The starting design was an antibody Fv that sat against a set of strands and adjoining loops of zebrafish TBCC domain-containing protein 1 (tbccd1).

Target sequence: PPGSRLVLMSQVCKQTLAKDSEKLNDVNIKLHRCSEAFIYLLSPLWSVTLDKCRNSTLVLGPVRTSVHIQSCENVRVVCVAGRLTIGGSFNCTIHSLTPTRPLLLPGNASLTLGPFHTQYPTLEDHMASAGLAVVPNLWNQPLLFGV

Starting Fv: VH: QVQLVQSGAEVKKPGASVKVSCKASGYTFTRYAMNWMRQAPGQGLEWMGWISPIFGITTYADKFQGRVTFTLDTSISTAYMELSRLRSDDTAVYYCARDYRFTWEFDYWGQGTLVTVSS VL: DVVMTQSPLSLPVTLGQPASISCRSSQSLVHSDGNTYLHWYLQKPGQSPQLLIYKVSNRDSGVPDRFSGSGSGTDFTLKISRVEAEDVGVYYCMQGTYYPYTFGQGTKLEIK

Modelled complex:
């Protein structure tokens, strides 16, 4: 069933991790303590949490529910997501397509937000399966909460 | 049939820049990363980095960081490597090679481009 | 950086005889995904490198079955069961598990 599985990717260091398998469809992903890594998860996903990652680049297929970025440093994230939440993060760059206003929690510094500009062959099909086809992009309208 | 055709040999002076092209045919260009290697005369192979067609994300080996730039032009299925502030020890044959889904299985290579750096 | 050490660096072989090339890495090449990204390439005289073996033991399409790869962790071997004239060139092992990705020094195979 969609959203019932969690895949933990912990301590990926100095590696490229690339997955585009249908086995990741509608899976919750947690990326934990990854460093100096390039991570490509090119499937329609249910949710993604980045926790305590540093010096890394993440390129995600469309995420039906939410992308949470917490306690990250020097991380670049490229995503399409229903919701985007960022907290406690330093010197991070997020390029997104999201139909809700990005939520910025306390503890962030030196964040850069930009629009989503990535293409891969099955992207449009993945956006449709995640319910994110033909949606507005509110990347530049963040909300500050608790600041 | 997959082909990677590189630009011709170049002679450069120290301090100059060189831009090598790698034109791909016979496959879906955007499904593969492009890697760049070099081989100095009489020596082994050295990986310089890669560029992914997804968002144009690049990784450069630390040795080349700050001097090398990889770009893609997907409309003509061409990858580029530009190396600046050339030194005599940059004299080498430069190769492009494709990589399926980040497995580092370089199954097709360009023919190589000799870059000679001399005063 | 992961250091890849090949032996021998020069390998004269009688035509029709077996050959073996060793490759050792300075650390385990087992990736966090469970795969071992150790590959073998052949560079024939005057040509670009070509892929022979990927992920330790898998032959690339069109590679004769006289070529085989084996090993695990840090120690790897490429074997040629019967050397033919077209096998002349420089053999490189390469690791793609940790960047920067690195090659061995090369083993020059010659017919004596």
């Amino acid at each position: 069933p969609p959203g019932s599985r969690l895949v933990l990717m912990s301590q990926v260091c100095k590696q490229t991790l690339a997955k585009d398998s249908e086995k990741l469809n509608d899976v919750n992903i947690k990326l934990h303590r990854c460093s100096e890594a390039f991570i490509y998860l090119l499937s329609p996903l249910w949710s993604v949490t980045l926790d305590k990652c540093r010096n890394s680049t993440l390129v995600l297929g469309p995420v039906r529910t939410s992308v949470h970025i917490q306690s990250c440093e020097n991380v670049r994230v490229v995503c399409v997501a229903g919701r985007l939440t960022i907290g406690g993060s330093f010197n991070c760059t997020i390029h997104s397509l999201t139909p809700t206003r990005p939520l910025l929690l306390p503890g962030n510094a030196s964040l850069t937000l930009g629009p989503f500009h990535t293409q891969y062959p099955t992207l449009e099909d993945h956006m449709a399966s995640a319910g994110l086809a033909v949606v507005p992009n509110l990347w530049n309208q963040p909300l500050l909460f608790g600041v | 049939q997959v082909q990677l055709v590189q630009s011709g040999a170049e002679v450069k002076k120290p301090g100059a820049s060189v831009k090598v092209s790698c034109k791909a045919s016979g496959y879906t260009f955007t499904r593969y990363a492009m890697n760049w290697m070099r081989q100095a005369p009489g020596q082994g192979l050295e990986w310089m980095g890669w560029i992914s067609p997804i968002f144009g994300i690049t990784t450069y080996a630390d040795k080349f960081q700050g001097r090398v730039t990889f770009t893609l032009d997907t409309s003509i299925s061409t990858a580029y490597m530009e190396l600046s502030r050339l030194r005599s020890d940059d004299t080498a044959v430069y190769y492009c090679a494709r990589d399926y889904r980040f497995t580092w299985e370089f199954d097709y290579w360009g023919q190589g481009t000799l870059v000679t750096v001399s005063s | 950086d992961v250091v890849m050490t090949q032996s021998p660096l020069s390998l004269p072989v009688t035509l029709g005889q077996p050959a073996s090339i060793s490759c050792r890495s300075s650390q385990s090449l087992v990736h966090s995904d469970g795969n071992t990204y150790l590959h073998w390439y052949l560079q024939k005289p005057g040509q670009s490198p070509q892929l022979l073996i990927y992920k330790v033991s898998n032959r690339d399409s069109g590679v004769p079955d006289r070529f085989s790869g084996s090993g695990s962790g840090t120690d790897f071997t490429l074997k040629i069961s019967r050397v033919e004239a077209e096998d002349v060139g420089v053999y490189y092992c390469m690791q793609g598990t940790y960047y920067p990705y690195t090659f061995g020094q090369g083993t020059k195979l010659e017919i004596k």

All structures and binding outcomes described here were computed, and none was measured. Numbering is sequential along each chain, and antibody residues are marked heavy or light.

Heavy CDR-H2 covered target Phe38 and Tyr40, while heavy Phe102 and Trp104 of CDR-H3 rested on target Thr16. Light CDR-L1 and CDR-L3 lay along target Lys14 to Leu17.

Round 1 tested heavy Arg101Gly with light Ser32Thr/Tyr101Trp. The arginine had formed a salt bridge with target Asp20, and the serine and tyrosine had hydrogen-bonded to target Gln15 and Thr16, respectively. Binding was expected to be about unchanged, and the starting design remained the running best. The threonine kept a bond to Gln15 and reached target Val12, perhaps offsetting the lost salt bridge and Thr16 bond.

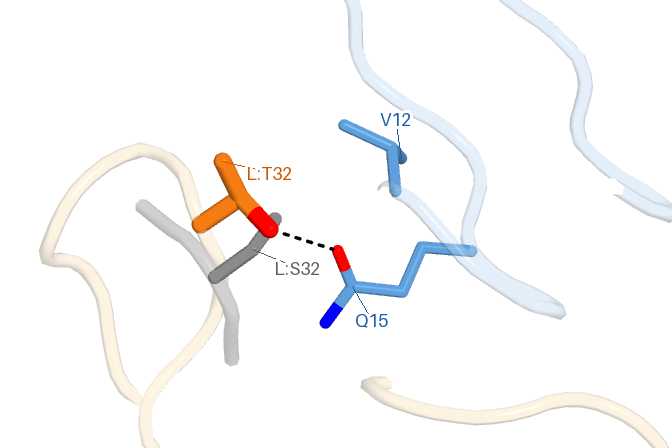
Light Ser32Thr near target Val12 and Gln15, with the old side chain gray, the new one orange and target residues blue. The close-ups each come from a single predicted structure, whose polar contacts are dashed; the description keeps to bonds found in a majority of the models.

Round 2 introduced light His31Met/Thr97Trp/Tyr98Ser. The histidine had lain against target Gln15 and Leu17 and hydrogen-bonded to the Thr16 backbone. The tyrosine had rested on target Lys14 and Gln15, which the threonine only grazed. The modeled complex suggested looser binding, and the swaps were dropped. No reliable pose emerged, so lost polar anchoring, lost aromatic packing and crowding by tryptophan all remained possible causes.

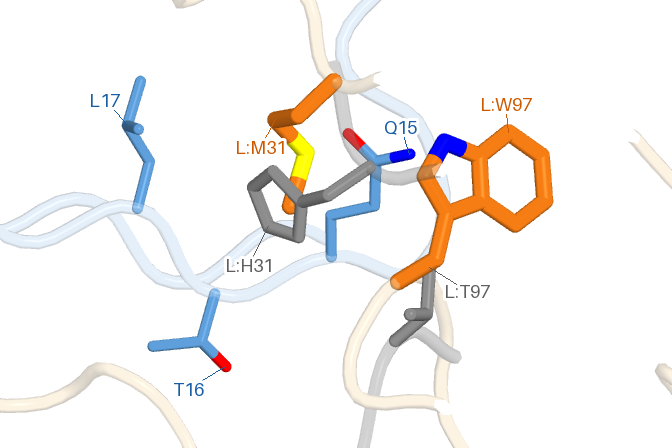
Light His31Met/Thr97Trp with target Gln15, Thr16 and Leu17.

In round 3, heavy Thr30Phe/Phe55Thr/Arg101Val replaced residues that had, in turn, brushed target Pro121, covered target Val78 and Thr118, and paired with target Asp20. The variant was predicted to be neither stronger nor weaker and was set aside. Heavy Phe30 met target Tyr120 and Pro121, whereas the small heavy Thr55 made only glancing contacts. Among other shifts, heavy Arg31 took over the Asp20 salt bridge, so gains plausibly balanced losses.

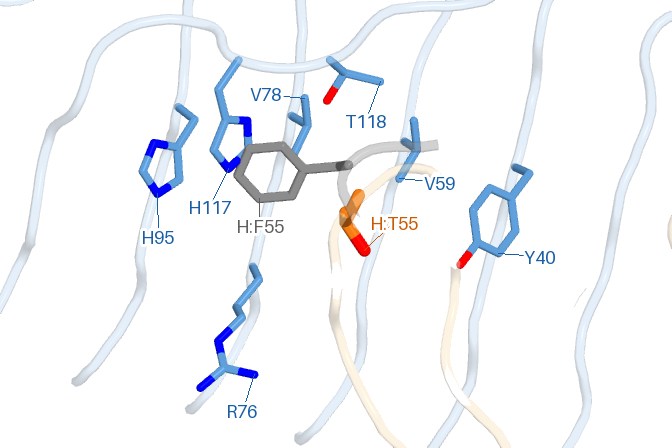
Heavy Phe55Thr amid target residues including Tyr40, Val59, Val78 and Thr118.

Round 4 combined heavy Ile57Thr/Thr59Arg/Arg101Gly with light Asn35Lys. Heavy Ile57 had contacted target Phe38 and Thr57, heavy Thr59 had also met Phe38, and heavy Arg101 had paired with Asp20. The asparagine had no stable partner. The computed result was better, and this became the running best. Heavy Arg59 lay against Phe38, heavy Thr57 only skimmed the surface, and the new glycine and lysine made no lasting contact. Arginine's long side chain may have suited the aromatic ring, although no swap was isolated.

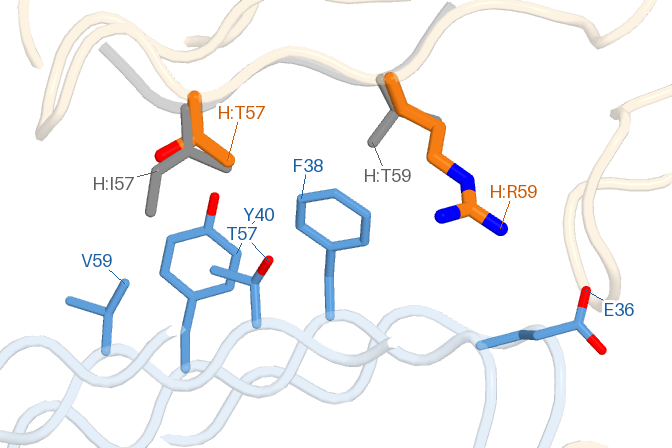
Heavy Ile57Thr/Thr59Arg with target Glu36, Phe38, Tyr40, Thr57 and Val59.

Round 5 brought heavy Arg31Trp/Ile54Tyr and light His31Leu/Thr97Tyr. The arginine had rested on target Pro121, and the isoleucine had grazed target Leu42, Thr118 and Gln119. The two light residues sat as they had before round 2. The predicted call was sharply reduced binding, and the variant was discarded. It could not be placed with confidence. Leucine cannot supply histidine's side-chain hydrogen bond, but three added aromatic groups may also have interfered.

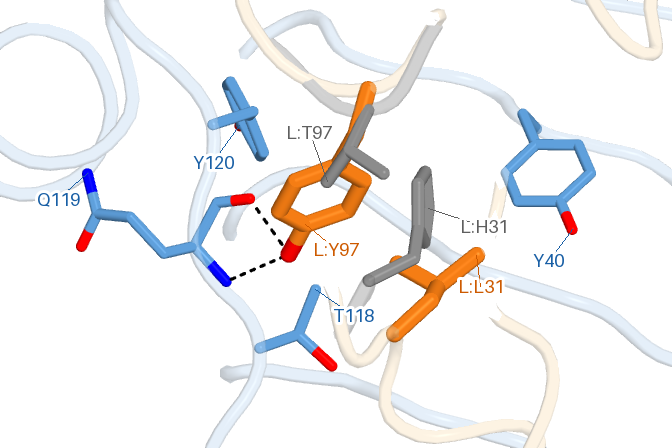
Light His31Leu/Thr97Tyr, with the old binder laid onto the new pose, beside target Tyr40, Thr118, Gln119 and Tyr120.

Round 6 made heavy Thr58Glu/Arg59Lys/Thr103Lys/Glu105Tyr. Heavy Arg59 had leaned on target Phe38 and heavy Thr58 had brushed it, while the CDR-H3 pair lacked steady contacts. Carrying these swaps, the binder formed a stronger modeled interaction and became the running best. The contacts did not explain the gain: heavy Lys59 still lay on Phe38, and the other three found no new partner.

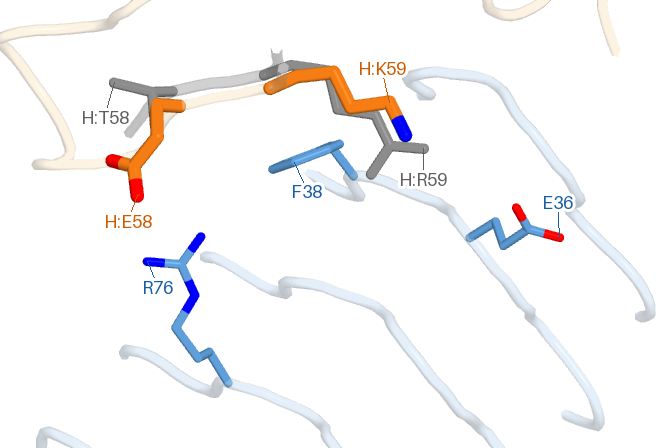
Heavy Thr58Glu/Arg59Lys with target Glu36, Phe38 and Arg76.

Round 7 tried heavy Ala33Val/Ser52Asn/Tyr105Glu, at positions then without stable target contacts. The expectation was that binding stayed much the same, and the swaps were not kept. The asparagine hydrogen-bonded to target Tyr40, possibly repaying little more than the cost of displacing water.

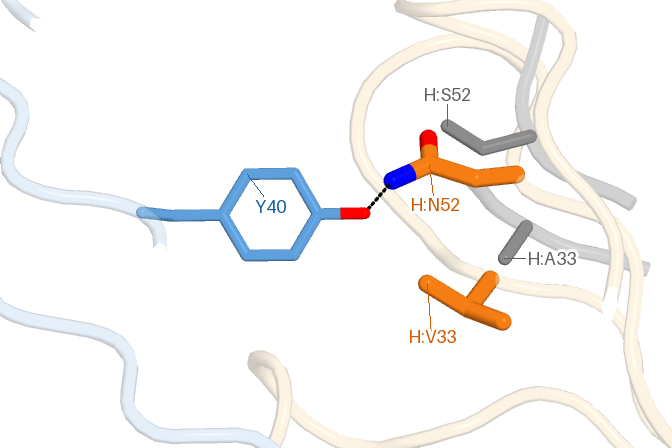
Heavy Ala33Val/Ser52Asn with target Tyr40.

Round 8 paired heavy Tyr105Glu with light Tyr37Trp. Neither tyrosine had engaged the target steadily. Modeling suggested no real change in binding, and the running best stood. Both replacements also stayed clear, although light Ser32 gained contact with target Val12. The tyrosine at heavy 105 thus appeared dispensable.

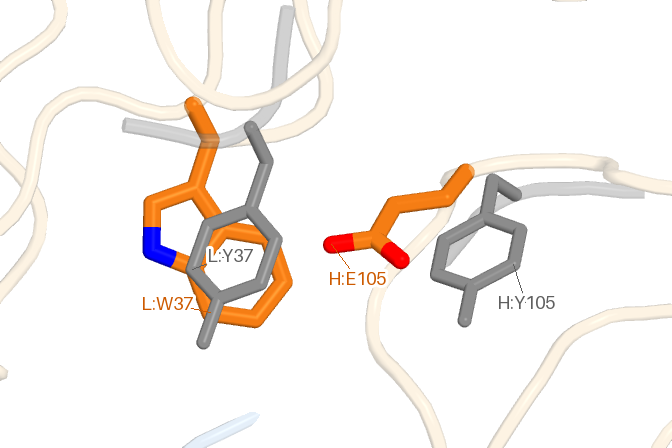
Heavy Tyr105Glu and light Tyr37Trp, with no target residue close enough to draw.

Round 9 joined heavy Thr30Ser/Tyr105Glu to light Gln27Glu, again replacing residues without lasting contacts. Built from the running best, the variant was predicted to be the stronger binder and took its place. None of the new side chains engaged the target, but heavy Phe102 regained packing against target Thr16. An indirect effect on loop position or charge was possible.

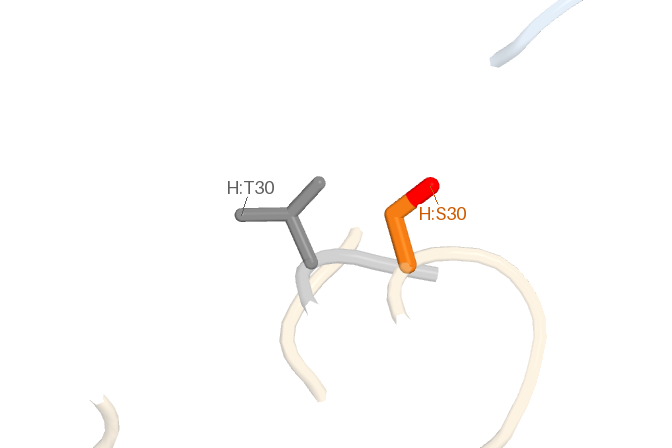
Heavy Thr30Ser, with no target residue within drawing range.

Round 10 made the single swap light His31Thr, at the residue that held target Gln15, Leu17 and the Thr16 backbone. Against the running best, the computed outcome was far worse, and it was rejected. Threonine merely grazed Gln15, and heavy Phe102 lost Thr16. New contacts from heavy Ile54 to target Gln119 and heavy Glu58 to target Arg76 did not compensate. Threonine was probably too short to reproduce the ring's combined packing and hydrogen bonding, a combination that methionine and leucine could not offer either.

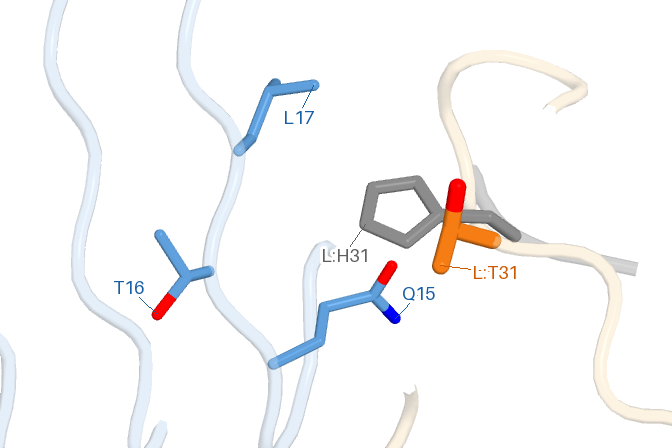
Light His31Thr with target Gln15, Thr16 and Leu17.

Round 11 examined heavy Ala33Val/Gly56Asp, where neither original residue had a steady partner. The prediction was no appreciable effect on binding, so nothing was carried forward. The aspartate only brushed target Arg76 and His117, apparently too loosely for a useful charge pair.

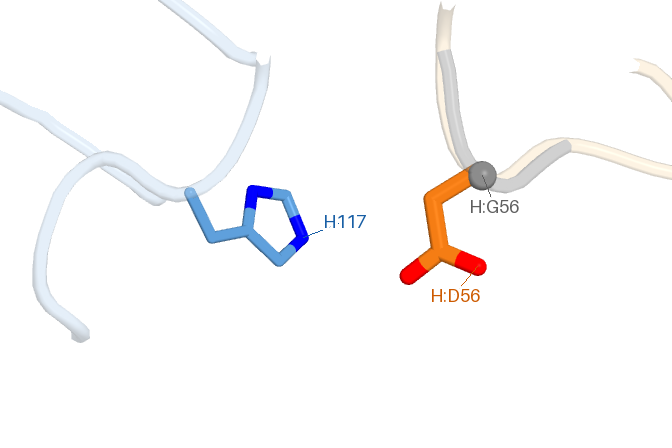
Heavy Gly56Asp with target His117.

Round 12 applied heavy Ser30Thr and light Glu27Gln/Asp33Glu. The first two reversed round 9 swaps at noncontacting positions, and the aspartate had skimmed target Leu17 and Lys19. With these swaps, the modeled interaction was weaker, and the running best was retained. The longer light Glu33 settled against Leu17. A charge beside that nonpolar side chain may have been unfavorable, or the reversions may have undone the earlier gain.

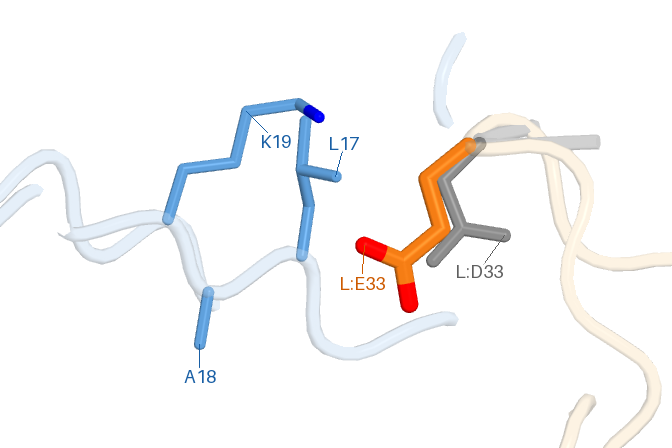
Light Asp33Glu with target Leu17, Ala18 and Lys19.

Round 13 tested light Gly34Asp, at a glycine with no stable contact. Binding was expected to remain about level, and the swap was left out. The aspartate likewise found no partner, which probably explained the result.

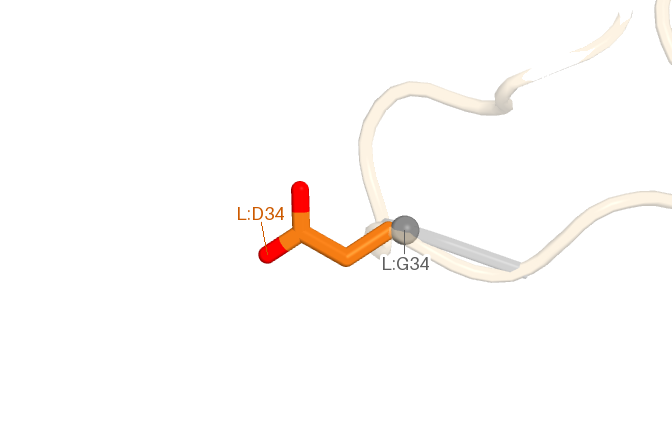
Light Gly34Asp, with no target residue near enough to show.

Round 14 took heavy Gly56Asp alone, replacing another glycine that lacked a steady partner. The modeled complex indicated essentially unchanged binding, and the swap was not adopted. The aspartate again only grazed target Arg76, while heavy Phe55 traded target Leu42 for Val78, seemingly an even exchange.

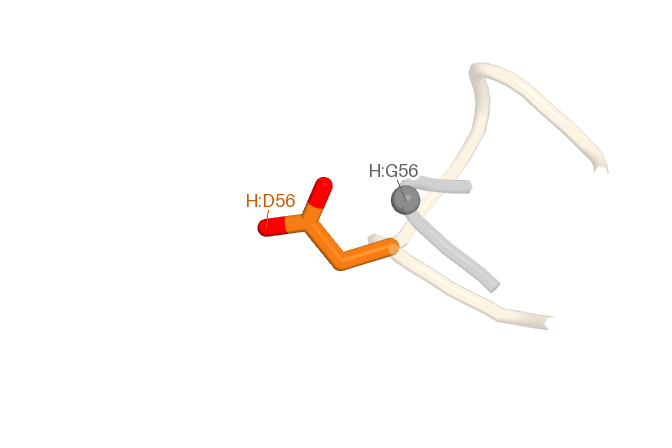
Heavy Gly56Asp, with no target residue close enough to draw.

The best design overall came from round 9 and carried heavy Thr30Ser/Ile57Thr/Thr58Glu/Thr59Lys/Arg101Gly/Thr103Lys and light Gln27Glu/Asn35Lys. It was predicted to bind far better than the start, with moderate confidence in the modeled interface.

Final Fv: VH: QVQLVQSGAEVKKPGASVKVSCKASGYTFSRYAMNWMRQAPGQGLEWMGWISPIFGTEKYADKFQGRVTFTLDTSISTAYMELSRLRSDDTAVYYCARDYGFKWEFDYWGQGTLVTVSS VL: DVVMTQSPLSLPVTLGQPASISCRSSESLVHSDGKTYLHWYLQKPGQSPQLLIYKVSNRDSGVPDRFSGSGSGTDFTLKISRVEAEDVGVYYCMQGTYYPYTFGQGTKLEIK

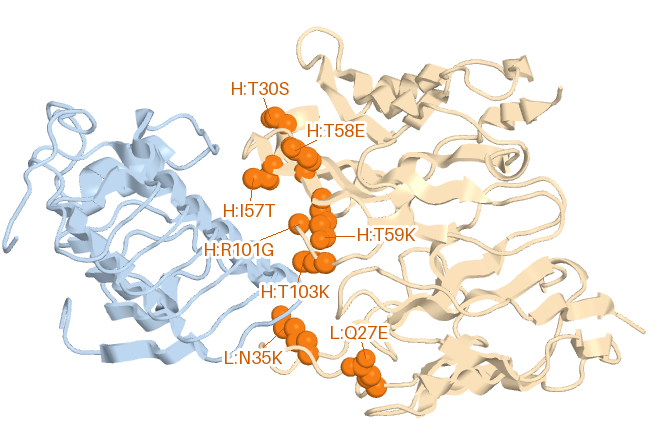
The final complex, with the target pale blue, the binder pale orange and side chains that differ from the start as orange spheres.

The predictions favored, most clearly, histidine at light 31, packed against target Gln15 and Leu17 and bonded to the Thr16 backbone. Light Ser32, Thr97 and Tyr99 added hydrogen bonds along target Lys14 to Thr16, several through their backbones. Aromatic residues supplied much of the packing: light Tyr98 on target Lys14, heavy Trp50 and light Tyr99 on Phe38, heavy Phe55 and Phe102 on Tyr40, and heavy Phe102 and Trp104 on Thr16. The favored designs also had a long, basic side chain at heavy 59 against Phe38 and a threonine at heavy 57 that ultimately bonded to Tyr40, although neither was tested alone.

The predictions did not require the Asp20 salt bridge, and they showed no benefit from aspartate at heavy 56 or light 34. They argued against replacing light His31 and, less certainly, against bulky aromatics at light 97 or reverting heavy Ser30 and light Glu27 while lengthening light Asp33.